Designing a helical minibinder against FtsB

The target is the cell division protein FtsB from Oxalobacteraceae. Its sequence is MSDDFRFYVTLAQWTIMGAVGIYTWYANRQSAAAIDLHSLTARVTTLESEVKHLPDQALVNGLAGDMRAVTAELSALKDSTGSLTRNIELLNGYLLNNKK

The starting design is a 93-residue minibinder with the sequence SKIIKELIEIYNILLEKKEKLVKEIEKDLKKFDELVKINKKYKKKGDDENAKEIEKKLIKIYKRIKKLFKKAKKIYKKLKKIGKQIEKIIKNQ

A model of the two together, with the target as the first chain:
């Protein structure tokens, strides 16, 4: 009677330990799938960051292109003004030398 | 003569104004180029907040340069007109 009870308690303990072992093994496999999810989450975060930057790059590149055009036009304006000023200085010098 | 002297005086006043605008534009163009370099560095670091702040400054200085350059072009047109008037007067003398 006492030996039968102890036998059944021992058997129940082995059954519980086996169930815990199977559950633990299954839960560890679920942790490997969680690592894949983190990798996908990182990929999505990276793509969202790249999309945010695309309009800003086009804006800055457009402004820089227009400023290069302004720089070229400014140089042409300075040259044209310099030529005009030299012509007027020559005319003024001529008038001063031919004063009567 | 007296008319030509007055035209030359007006020309020199406008030329000085135009040259001041040109110097301001050149200063602003250098600052624009510096801000573009700073914006690039922030984007490389992934510092989006500071990159956006620099982009706001780029837009502001861009608008100022365009306004100043428009004024400088208007002054040049007046200088050109005065130059033609002086040439006409001398040609008729």
């Amino acid at each position: 009677m006492s030996d039968d009870f102890r036998f059944y308690v021992t058997l129940a303990q082995w059954t519980i330990m086996g169930a815990v072992g199977i559950y633990t093994w299954y839960a560890n496999r679920q942790s490997a799938a969680a690592i894949d999810l983190h990798s996908l989450t990182a990929r999505v975060t990276t793509l969202e960051s790249e999309v945010k930057h695309l309009p800003d790059q086009a804006l800055v590149n457009g402004l820089a292109g227009d400023m290069r055009a302004v720089t070229a036009e400014l140089s042409a304006l300075k040259d044209s003004t310099g030529s005009l000023t030299r012509n007027i200085e020559l005319l003024n010098g001529y008038l001063l030398n031919n004063k009567k | 003569s007296k008319i030509i002297k007055e035209l030359i005086e007006i020309y020199n006043i406008l030329l000085e104004k135009k040259e001041k605008l040109v110097k301001e534009i050149e200063k602003d163009l250098k600052k624009f180029d510096e801000l573009v370099k700073i914006n690039k560095k922030y984007k490389k670091k992934g510092d989006d907040e500071n990159a956006k702040e620099i982009e706001k400054k780029l837009i502001k200085i861009y608008k100022r340069i365009k306004k100043l350059f428009k004024k400088a072009k208007k002054i040049y047109k007046k200088l050109k007109k005065i130059g033609k008037q002086i040439e006409k007067i001398i040609k008729n003398q």

The binder's two helices lie along a helical stretch of the target, from H53 to L95. Binder F32, Y62 and F69 cover a nonpolar stripe formed by target L63, M67, V70 and L74, while binder Y11 rests on target L84, T85 and I88. Salt bridges join binder E26 to target K78 and binder K66 to target D66. All structures and effects on binding described here come from prediction, not from experiment. Mutations are always in the binder, and each step is compared with the template, the best design so far.

Step 1 makes Y11F and K66R, and computed binding goes down. In the first helix, F11 keeps the packing on target L84, T85 and I88 but lacks the hydroxyl that hydrogen-bonded to T85. In the second, R66 loses the salt bridge to target D66 despite keeping its charge. Either loss could matter, and the starting design remains the template.

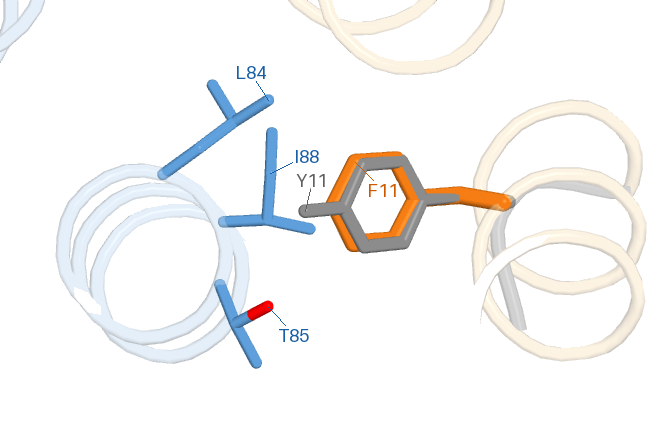
Y11F beside target L84, T85 and I88, with the old side chain gray, the new one orange and target residues blue, as in every close-up. Each close-up shows one of several predicted models, with close polar atoms joined by dashes; only those that persist from model to model count as bonds in the text.

Step 2 pairs E26K with Y62V, and predicted affinity falls sharply. The model cannot place this variant reliably, so only the old contacts offer clues. Lysine would put a positive charge opposite target K78, and valine is too short to replace a ring that covered target L63 and M67 and hydrogen-bonded to D66.

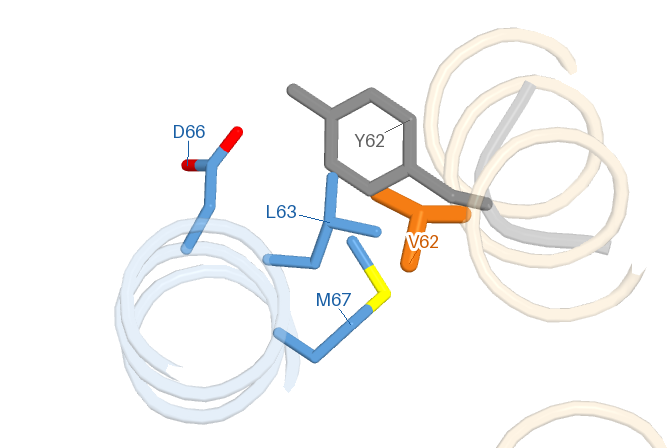
Y62V, laid onto the template's pose, with target L63, D66 and M67.

Step 3 combines Y11F, E55D and I86W, and is strongly disfavored by the calculation. No dependable complex emerges. Besides the missing hydroxyl at 11, position 55 keeps its negative charge near target D56, and a bulky tryptophan replaces a side chain that only grazed target L91. Their separate effects are unknown.

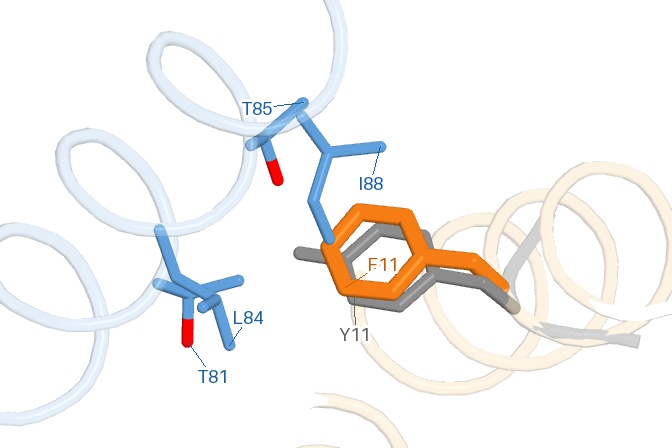
Y11F, laid onto the template's pose, with target T81, L84, T85 and I88.

Step 4 introduces I59F and Y62E in the second helix, and computed binding is about unchanged. F59 only brushes target L59, where isoleucine packed. E62 still lies against target L63 and M67, but trades the hydrogen bond to D66 for a like charge nearby. The contacts do not explain why this is tolerated, and the template stays.

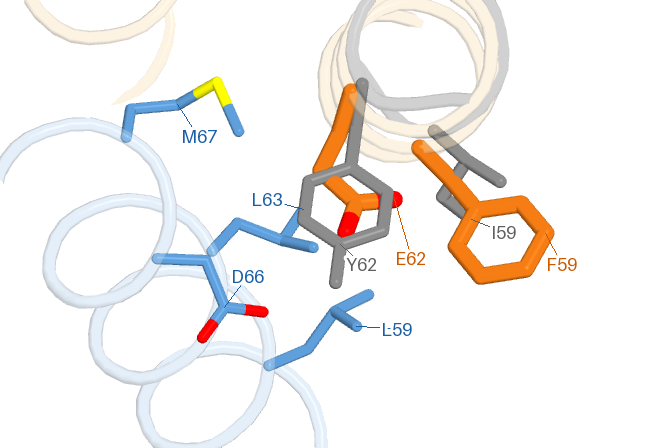
Y62E and I59F with target L59, L63, D66 and M67.

With E26P and F69W, step 5 comes out far behind in the prediction. The pose is too uncertain to read. Proline removes the salt bridge to target K78 and tends to break helices, while tryptophan may crowd the spot where phenylalanine met target V70, E73 and L74.

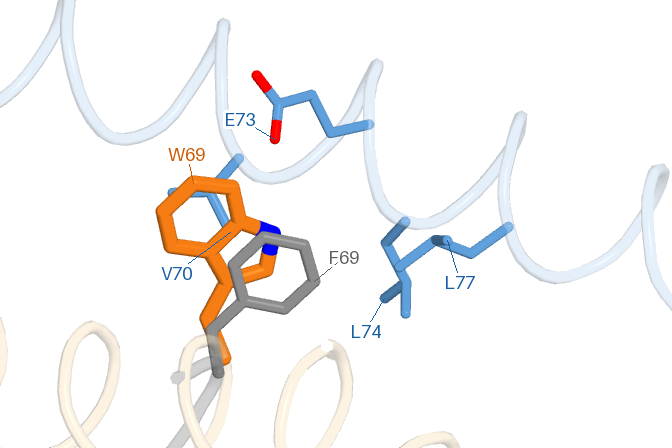
F69W with target V70, E73, L74 and L77.

Step 6 places E26I and F32V in the first helix, and computed binding drops steeply. Again the model finds no trustworthy placement. Isoleucine cannot pair with target K78, and valine would probably leave a gap where the ring covered target L63, A64 and M67.

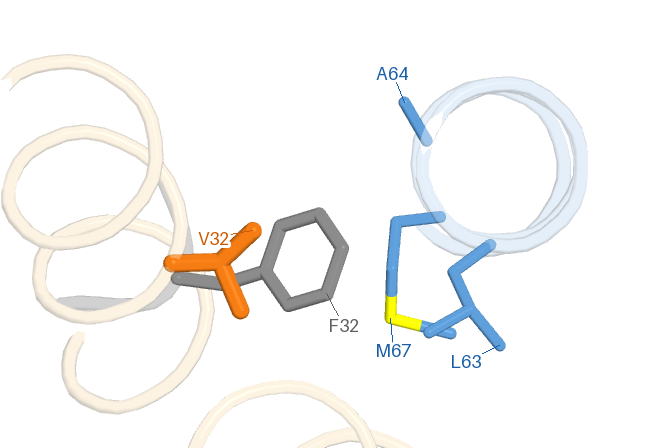
F32V, laid onto the template's pose, with target L63, A64 and M67.

Step 7 makes K18R and I65S, which the calculation heavily disfavors. Binder K18 packed on target L77 and T81 and hydrogen-bonded to T81, while binder I65 touched target M67. With no reliable pose, one can only infer that arginine's broad charged head fits poorly, or that a small polar serine leaves M67 uncovered.

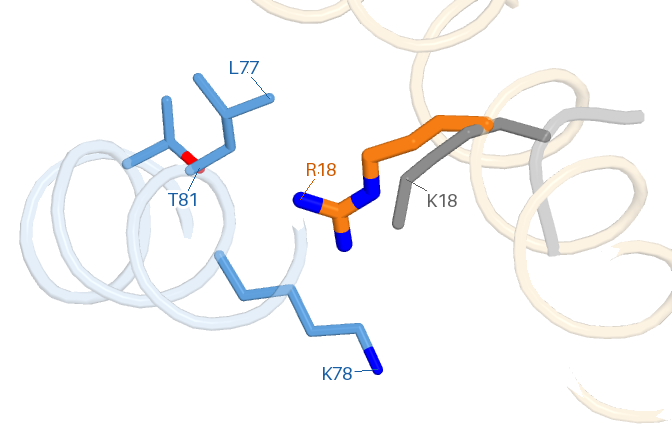
K18R with target L77, K78 and T81.

Step 8 brings N12Y and I90V, and predicted affinity rises. Binder N12 had no stable contact, and tyrosine there just reaches target I88 and E89. Near the binder's C-terminus, V90 keeps target L91 but lets go of L95. These modest changes do not clearly account for the gain. Both mutations are carried into the new template.

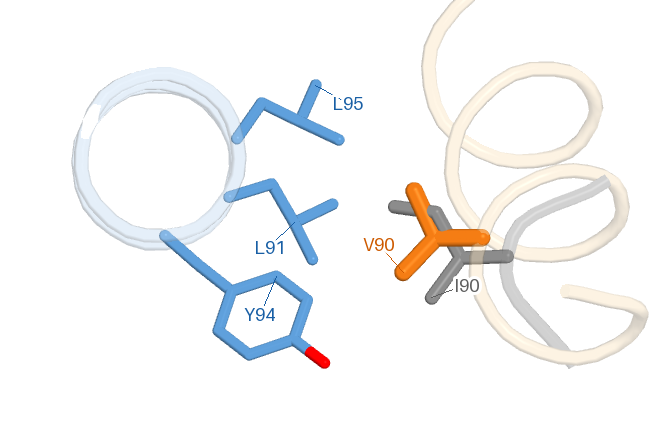
I90V with target L91, Y94 and L95.

Step 9 combines N39D, D48G and A72L, and comes out behind in the prediction. Glycine removes the hydrogen bond from binder D48 to target H53, while D39 and L72 make only glancing contacts. New packing appears around target P55, but binder K18 and I25 lose contacts with target L77, T81 and L74. The trade may favor one end at the expense of the middle.

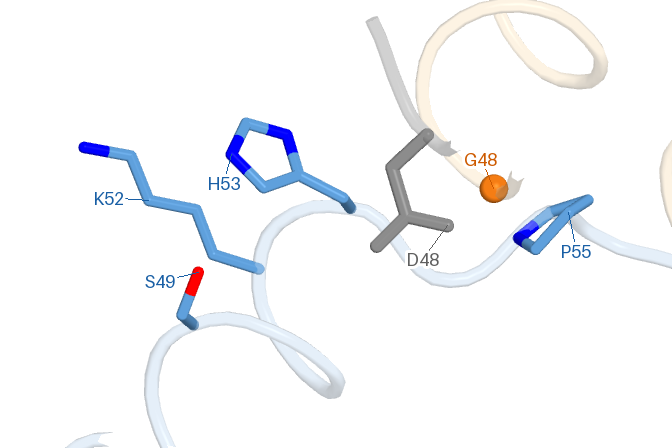
D48G with target S49, K52, H53 and P55.

Step 10 tries F32R with A72L, and predicted affinity falls a long way. The complex cannot be modelled with confidence. Arginine would bring a charge onto the nonpolar patch of target L63, A64 and M67, which suggests, as in step 6, a need for a large hydrophobe at 32. Leucine at the lightly engaged position 72 could also contribute.

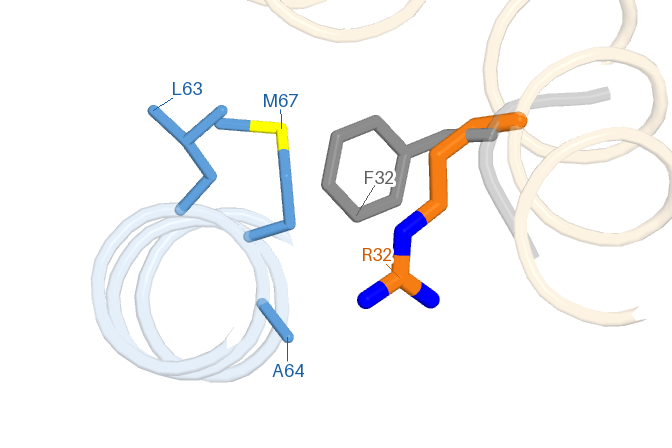
F32R, laid onto the template's pose, with target L63, A64 and M67.

For step 11, with I8M, Y12M and E87L, computed binding goes down sharply. M8 packs on target I88 instead of N92, and M12 and L87 merely skim the target. Binder I4 loses target L95, and binder Y11 and K18 each lose a hydrogen bond, so this end of the interface appears to loosen.

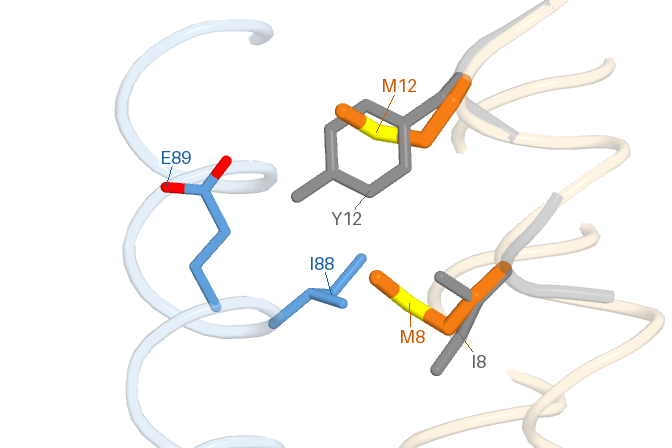
I8M and Y12M with target I88 and E89.

Step 12 makes V22A and Y62H, and predicted affinity holds level. Alanine gives up most of the first helix's packing at position 22, on target L74 and K78. Histidine, another ring able to hydrogen-bond, reproduces tyrosine's contacts with target L63, D66 and M67. The template is unchanged.

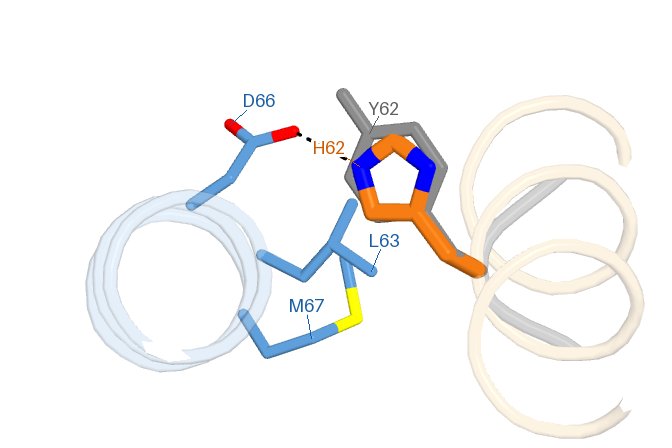
Y62H with target L63, D66 and M67.

Step 13 introduces E26R, F69S and K80R, and lands far behind in the prediction. R26 faces target K78 with a like charge, S69 scarcely reaches target V70 and L74, and R80 adds only light contacts near target L84. The binder shifts and loses packing on target L77, L84 and L95. Repulsion and the missing ring are both plausible causes.

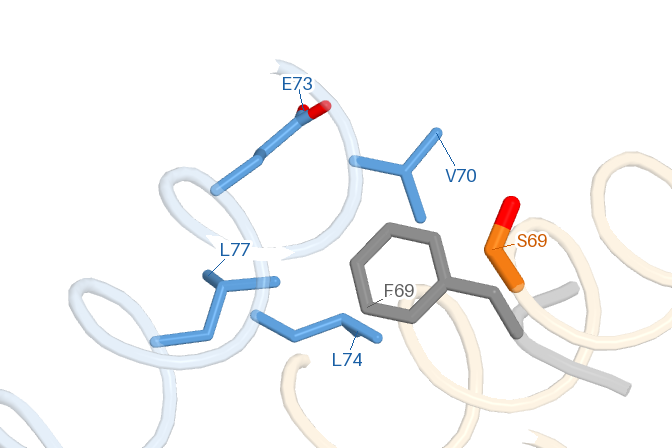
F69S with target V70, E73, L74 and L77.

Step 14 combines K18F, N39Q and E55L, and is favored by the calculation. F18 gives up the hydrogen bond to target T81 but offers a nonpolar ring to L77 and T81. The longer Q39 hydrogen-bonds to target Q57 and packs on V60. L55 removes a like charge beside target D56 and packs on D56 and L59. Binder K40 also gains a hydrogen bond to target N61. Each mutation may help, and all three enter the template.

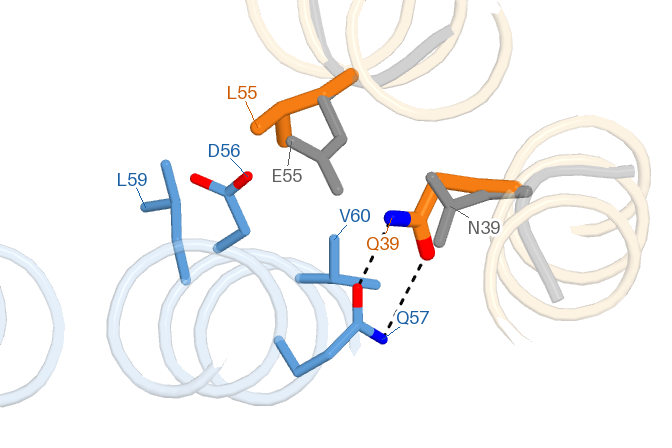
E55L and N39Q with target D56, Q57, L59 and V60.

Step 15 makes Y11F, K43D and G83V, with no clear change in computed binding. F11 loses the hydrogen bonds to target T85, and D43, late in the first helix, swaps a salt bridge with target D56 for a hydrogen bond to H53. V83 adds packing on target L84 and I88, which may offset the losses. None is retained.

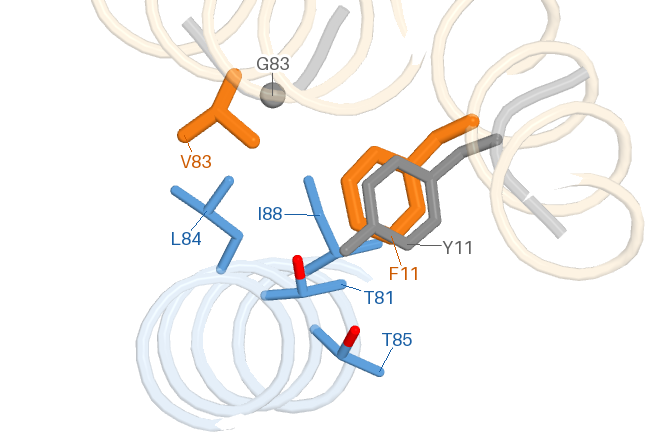
Y11F and G83V with target T81, L84, T85 and I88.

Step 16 joins V22A, K43D and Y62H, and comes out even in the prediction. H62 again preserves tyrosine's contacts, A22 touches target K78 but not L74, and D43 keeps only its packing on target Q57. Binder F18 and E26 gain packing on target K78, perhaps compensating. The template stands.

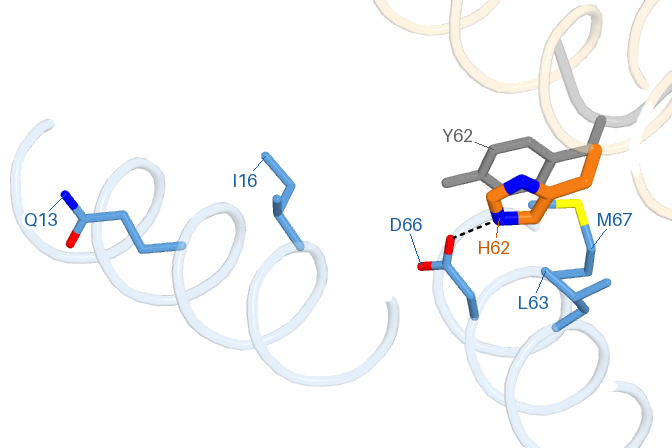
Y62H with target Q13, I16, L63, D66 and M67.

Step 17 makes E9A, Y11F and K66I, and predicted affinity stays much the same. Position 9 has no lasting contact either way, and F11 packs as before without hydrogen bonds. I66 leaves target D66 and M67 and touches target L40, outside the main site. Since step 1 altered both 11 and 66 and fared worse, their polar contacts may matter in some settings but do not look indispensable.

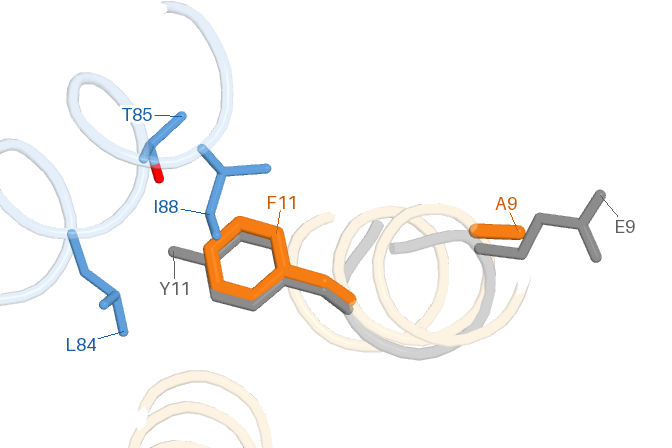
Y11F and E9A with target L84, T85 and I88.

The best design overall is the template from step 14, carrying N12Y, K18F, N39Q, E55L and I90V. It is predicted to bind better than the start, with a confidently modelled interface. Its sequence is SKIIKELIEIYYILLEKFEKLVKEIEKDLKKFDELVKIQKKYKKKGDDENAKEILKKLIKIYKRIKKLFKKAKKIYKKLKKIGKQIEKIVKNQ

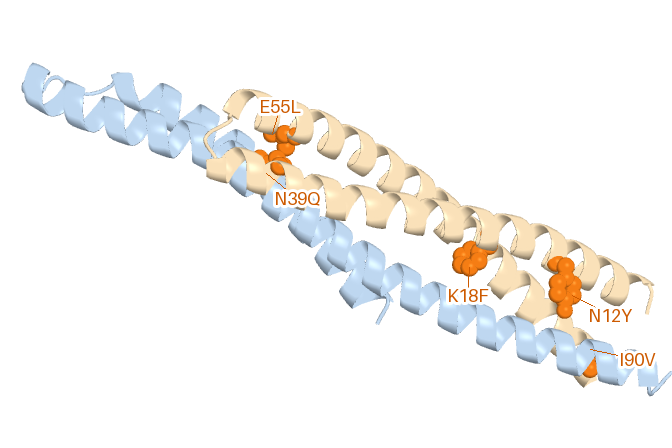
The final complex, with the target pale blue, the binder pale orange and side chains that differ from the start as orange spheres.

For this target, the predictions favor continuous nonpolar cover along the helix, with matched polar groups beside it. Binder F32 and F69 cover target L63, M67, V70 and L74, supported by binder I25, L29 and I65. Aromatic rings at binder 11 and 18 extend that cover over target L77 to I88, and binder I4, I8 and V90 close the end. Binder 62 accepts tyrosine or histidine, and even glutamate in one combination, while 22 and 43 tolerate change.

Among the polar choices, the predictions favor glutamate at binder 26 opposite target K78, since every variant lacking it fell far behind. The best design also has glutamine at 39 reaching target Q57 and an uncharged leucine at 55 beside target D56. The changes to avoid are a positive charge or proline at 26, a small or charged residue at 32, and serine or tryptophan at 69. Because mutations always came in groups, these preferences remain inferences from the computed results.